Minibinder mutations against a Roseobacteraceae cyclic nucleotide-binding domain protein

The target was a cyclic nucleotide-binding domain-containing protein from Roseobacteraceae, possibly one domain of a longer chain. Its site was mostly helical, with small and hydrophobic side chains interspersed with charged ones.

Target sequence: MQKPSTIKEIQALVAASPWLSAIDERLANGLVNSGRSVSVESGAGIYALSDHDQSVFAVVSGAVGIQLDDGQSGIVLGHVFGPGAWFGEAAAITGSPRQIGAIALTDCQLLRVPYEALIQLEQDDQPIWRALGALAVTNGALAIRVARDLMLADSKLRSLTILTRISDAFAPTRAIPLTQQHLAEICRLSRSAFAKLVAELEAGGLVQRKYGSLVVVPQ

The starting design was a 94-residue minibinder that met the site with its second and third helices.

Starting sequence: MRDDPDDLDDALVDVIDDAFEDIEQAVRDDGRGDSPDAAVASFVASMFDSQSRFLRDLSEQGPSRRELRDAFGEFDARLQEAADRFFDRLARRS

Folding the sequences together gives this model.
Amino acid sequence: MQKPSTIKEIQALVAASPWLSAIDERLANGLVNSGRSVSVESGAGIYALSDHDQSVFAVVSGAVGIQLDDGQSGIVLGHVFGPGAWFGEAAAITGSPRQIGAIALTDCQLLRVPYEALIQLEQDDQPIWRALGALAVTNGALAIRVARDLMLADSKLRSLTILTRISDAFAPTRAIPLTQQHLAEICRLSRSAFAKLVAELEAGGLVQRKYGSLVVVPQ
Amino acid sequence: MRDDPDDLDDALVDVIDDAFEDIEQAVRDDGRGDSPDAAVASFVASMFDSQSRFLRDLSEQGPSRRELRDAFGEFDARLQEAADRFFDRLARRS
């Protein structure tokens, strides 16, 4: 179900979004005002691999999982976007089908900007494609980092590296709002192996539990 | 193979150089009369193709942990440099 963005939701998104804060203010306002608020229940897909949808999305609240095809096990969960993240720009820019999937890992509130709105911004002489290009470079660099992390063979190093990256996505609190099951899957461990690893990391002072959430201690 | 660092280093350099051929061409071509949106679309498409080839070719090399770090570090640095050059040129076309 799609709903108009509230003033409070818009203000929170701007405050949390480095990309939105770095682009031209008129364009940033145009993007937010042309979007529609969408509620997505935990476990529901936002878009799938090979879909032709060309909408661009922002996370207003919740956690969105980025799904990858690893070429062996099928679809795996590679990264998690938190509030202020923008995604989905590649299909809008290139016209190609979705090359990654997106799924709600918690109940999410998203801002959805349909392709037609991007075209309208261009027609209004807004530098939308330059801005989306910059977003694509940022998200592309993140995708390369995700691939590197998944190639780490040592499960302790791999898991700490991945958890740090995900904890950073929920700055400033750094509290990861995901279940142990989700985190185990992202780290490519069984639930029991992950629980044992977290106990070791906690004993070493590398992670903490705060209000049921895992926080990776910085550095 | 890992006993000959120059061969492994050369192979990784080749993987990275090959991945950047199309991106470097897209950066050079951005001022040739294409609209800004078409130039951005071409650059972003080249970036995705470059990333796909890099990951595939790197995986086939069977890299060590150090080689993974170095190859991904070099790839990331070169991509950022190419993007900076592209957007600087795009900004000067106005």

All structures and binding effects described here were computed, and none was measured. Each mutant was compared with the reference, the best design up to that point.

The first mutant, A11P, changed an alanine in binder helix 1 that had no steady contact with the target. Predicted binding was much weaker, and the model found no reliable placement for the binder. Proline lacks the backbone NH needed for helical hydrogen bonding, so it probably disturbed the binder's own fold.

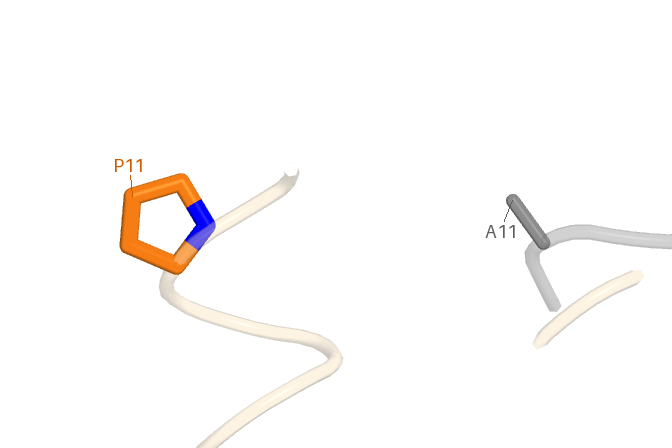
A11P laid onto the earlier design's pose, with no target residue near enough to draw; close-ups show the old side chain in gray, the new in orange and target residues in blue. The close-ups each come from a single predicted structure, whose polar contacts are dashed; some don't hold up in repeat predictions, and the text doesn't count them.

R69F replaced a helix 3 arginine that also lacked a lasting target contact. The modelled interface improved, and this mutant became the reference. F69 lay against target R148 and L152, and the binder's L68 gained contact with R148. The ring probably suited the leucine and the aliphatic stem of the target arginine better than another positive charge had.

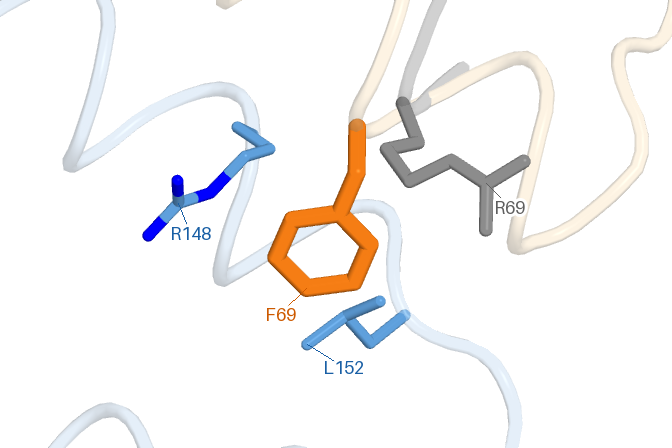
R69F with target R148 and L152.

In helix 2, Q51H altered a glutamine that hydrogen-bonded to the backbone of target G140 and rested against G140 and I144. This mutant was far less likely to bind, by the model. No dependable pose emerged, so there were no contacts to explain the result, although losing the hydrogen bond may have contributed.

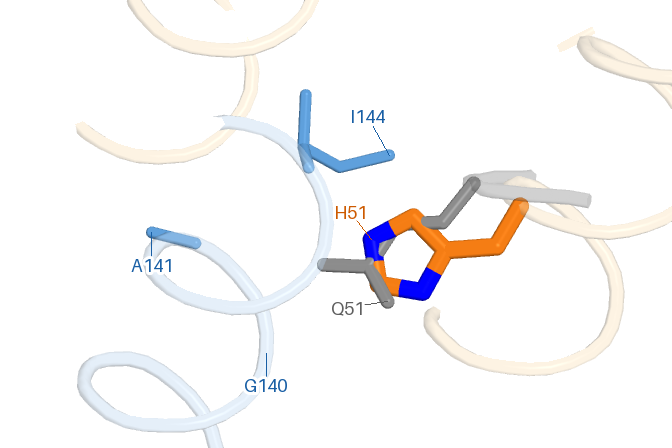
Q51H with target G140, A141 and I144.

F87V shortened a helix 3 residue that covered target R130, G133, A134 and V137 and made a backbone hydrogen bond to R130. The mutation was expected to reduce affinity sharply, and the binder's position became uncertain. Valine probably could not reach far enough into the hollow over the small G133 and A134, and its β-branching is also less comfortable in a helix.

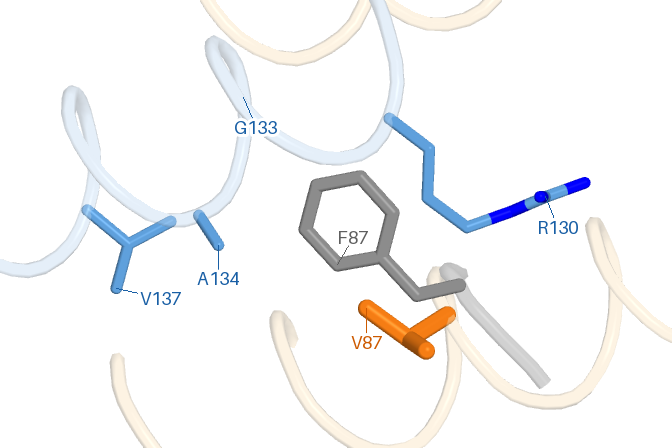
F87V with target R130, G133, A134 and V137.

D37K reversed the charge of a helix 2 aspartate that touched target W129 and sat close to the similarly negative E122. Predicted binding was much stronger, and the reference now carried R69F+D37K. K37 kept the W129 contact and formed a hydrogen bond to target Y115. Both that bond and relief of the repulsion from E122 probably helped, though this one mutation could not separate them.

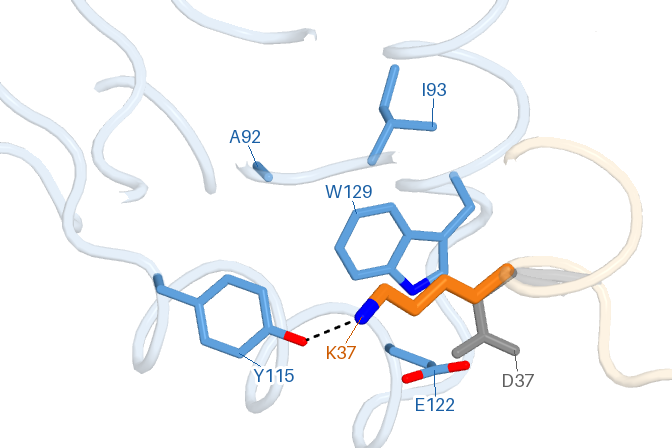
D37K with target A92, I93, Y115, E122 and W129.

Q51H was then tried on this new reference, where the glutamine still bonded to the target's G140 backbone and touched I144. This time predicted binding was essentially unchanged. H51 sat against G140 and I144 without the hydrogen bond, so that bond was not always required. The two results suggest that K37 left the interface better able to absorb the change. The reference kept Q51.

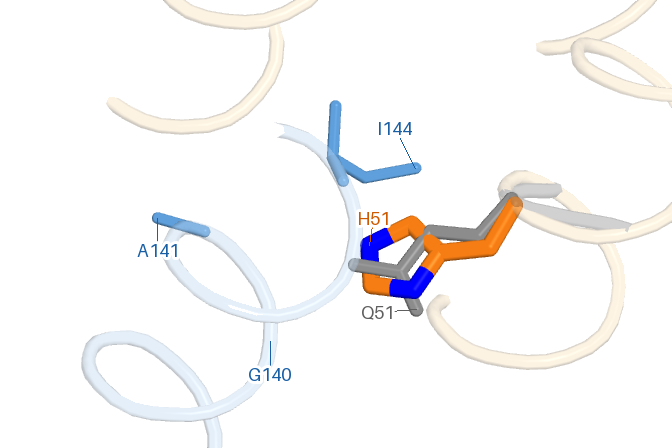
Q51H on the R69F+D37K background, with target G140, A141 and I144.

S50T added a methyl group to a helix 2 serine with no consistent target contact. The modelled interface neither improved nor deteriorated. T50 also stayed clear of the target, which likely explains why so small a change passed unnoticed.

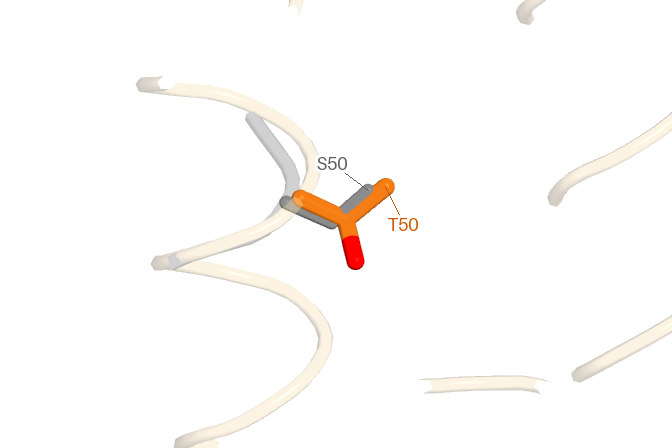
S50T, with no target residue close enough to draw.

R65G removed a helix 3 side chain that formed a salt bridge with target D154 and leaned on L157. The mutant was about as likely to bind as the reference, by the model. G65 kept neither contact. A salt bridge at the rim of a site competes with water, which may be why this one seemed dispensable.

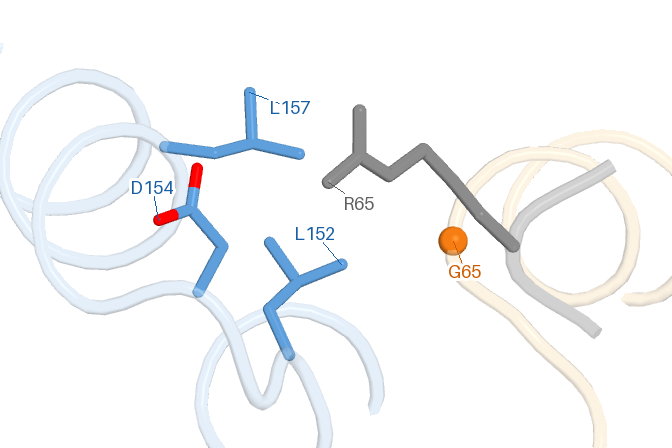
R65G with target L152, D154 and L157.

F87H put an imidazole in place of the phenyl ring lying over target R130, G133, A134 and V137. The modelled interface deteriorated severely. H87 only grazed R130, G133 and A134 and no longer reached V137. A smaller, polar ring was apparently a poor match for this mostly nonpolar patch.

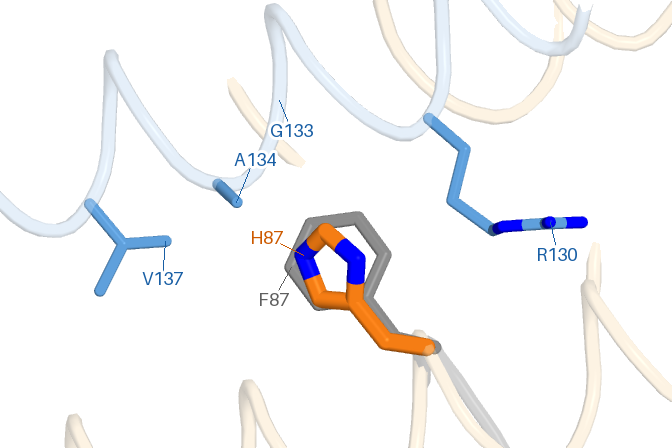
F87H with target R130, G133, A134 and V137.

One turn further along helix 3, L90K changed a leucine that rested on target R130. It was expected to reduce affinity. K90 made no stable contact, perhaps because it traded nonpolar packing for a positive charge near the arginine. Distant contacts changed too: binder L55 lost target I144 and A147, binder R65 left L157 and hydrogen-bonded to the backbones of L150 and M151, and binder F43 met V137.

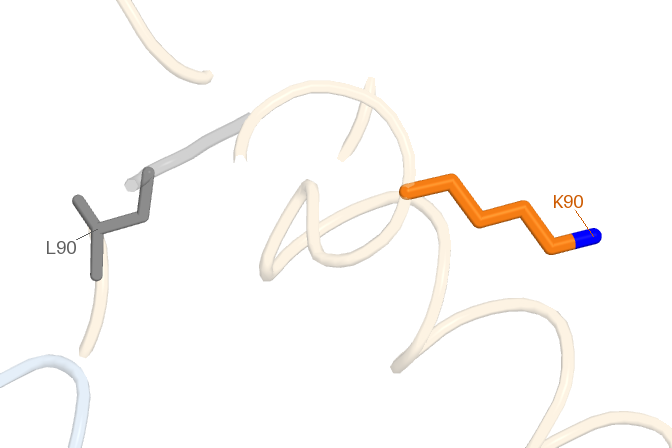
L90K, with the old binder laid onto the new pose and no target residue near enough to draw.

L90I exchanged the same leucine, beside target R130, for its isomer. Predicted binding held level. I90 preserved the R130 contact, suggesting that nonpolar character mattered more here than exact shape. L90 stayed in the reference.

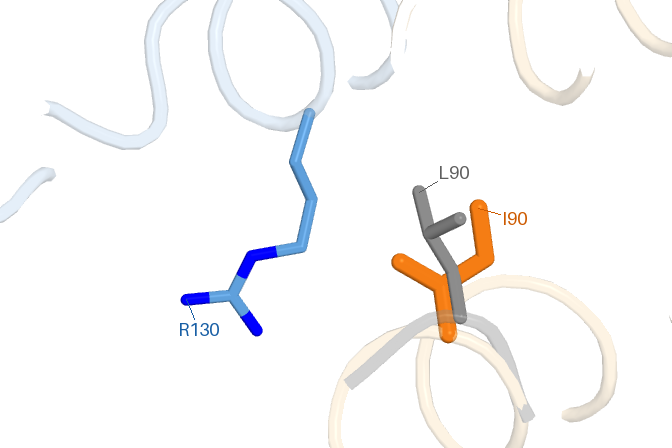
L90I with target R130.

L68Y enlarged a helix 3 leucine that touched target R148, M151 and L152. No appreciable change in affinity was expected. Y68 retained R148 and L152 and hydrogen-bonded to the R148 backbone, but both it and binder F72 lost M151, while binder V40 picked up target I93. The gains and losses may have cancelled.

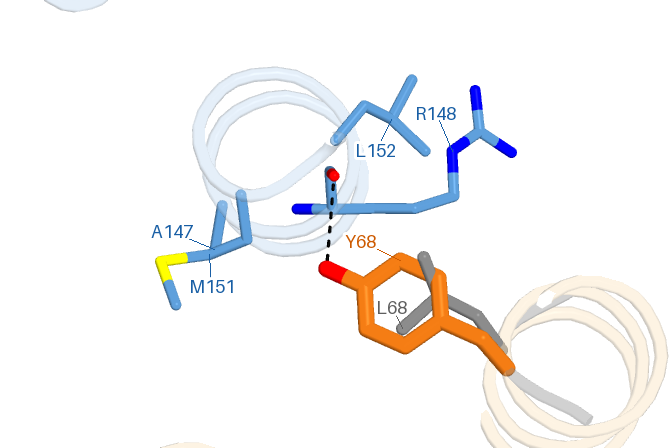
L68Y with target A147, R148, M151 and L152.

F87L placed an aliphatic side chain where phenylalanine spanned target R130, G133, A134 and V137. By the model, binding was about as likely as before. L87 touched R130 and A134 and made a backbone hydrogen bond to R130; binder A91 also reached R130, and V40 met target I93. Taken with valine and histidine, this suggested that the position needed a fairly large hydrophobic group, though not necessarily a ring. The reference retained F87.

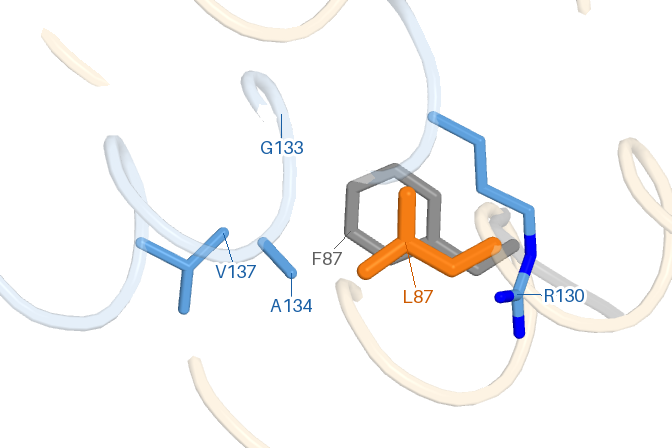
F87L with target R130, G133, A134 and V137.

M47H replaced a helix 2 methionine lying across target A136 and V137. Predicted binding was far weaker. H47 kept only V137, and the binder shifted: its F48 lost target A90, while its D9, L12 and A19 met target M151, A147 and Q99, respectively. A rigid, polar ring probably could not settle onto this nonpolar surface as flexible methionine had.

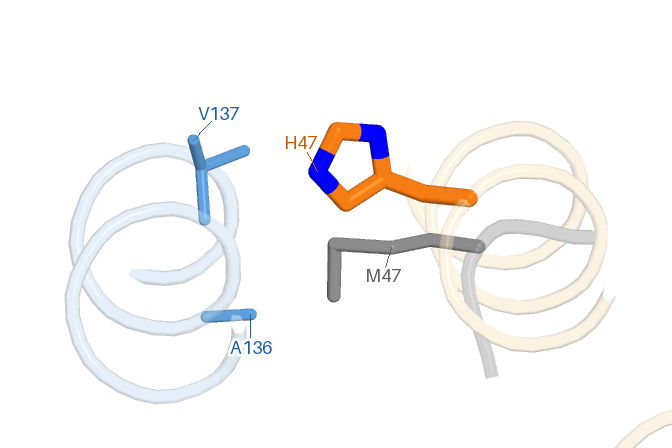
M47H with target A136 and V137.

A83G removed a helix 3 methyl group that touched target V137. The modelled interface was comparable to the reference. G83 lost that contact, while binder V44 gained target T94 and A91 gained R130. The methyl probably contributed little, since binder M47 and F87 also covered V137.

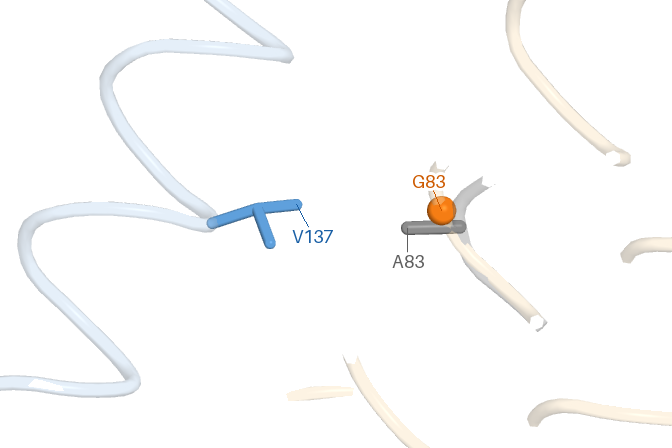
A83G with target V137.

The best design overall was R69F+D37K, with no other mutation carried forward. Its interface was modelled with confidence, and its predicted binding was much stronger than that of the starting design.

Final sequence: MRDDPDDLDDALVDVIDDAFEDIEQAVRDDGRGDSPKAAVASFVASMFDSQSRFLRDLSEQGPSRRELFDAFGEFDARLQEAADRFFDRLARRS

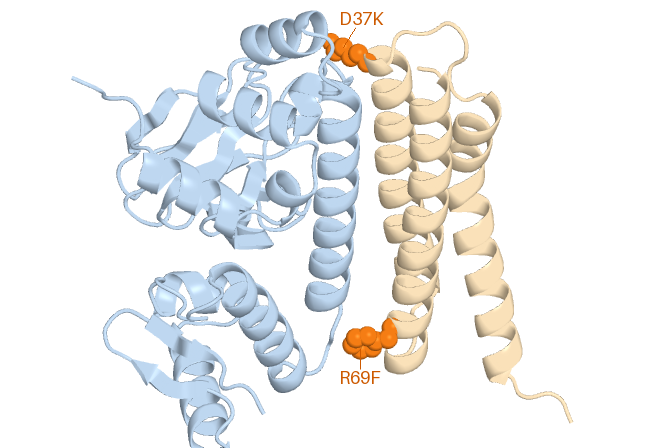
The final complex, with the target in pale blue, the binder in pale orange and the side chains that differ from the start as orange spheres.

For this target, the predictions favored a hydrophobic two-helix face with suitable chemistry at each end. They preferred lysine to aspartate at binder position 37, near target Y115, E122 and W129, and phenylalanine to arginine at 69, against R148 and L152. In between, they favored methionine at 47 over target A136 and V137, phenylalanine or leucine at 87 by R130 and A134, and leucine or isoleucine at 90 on R130. Glutamine was the safer choice at 51, since histidine was tolerated in only one background. Binder V40, A41, V44, F48, L55, F72 and F75 supplied further nonpolar contacts but were not varied, while positions 50, 65, 68 and 83 each accepted the one substitution tried. The predictions argued against a negative charge near target E122 and, in the binder, against histidine at 47 or 87, valine at 87, lysine at 90 and proline at 11 in the first helix.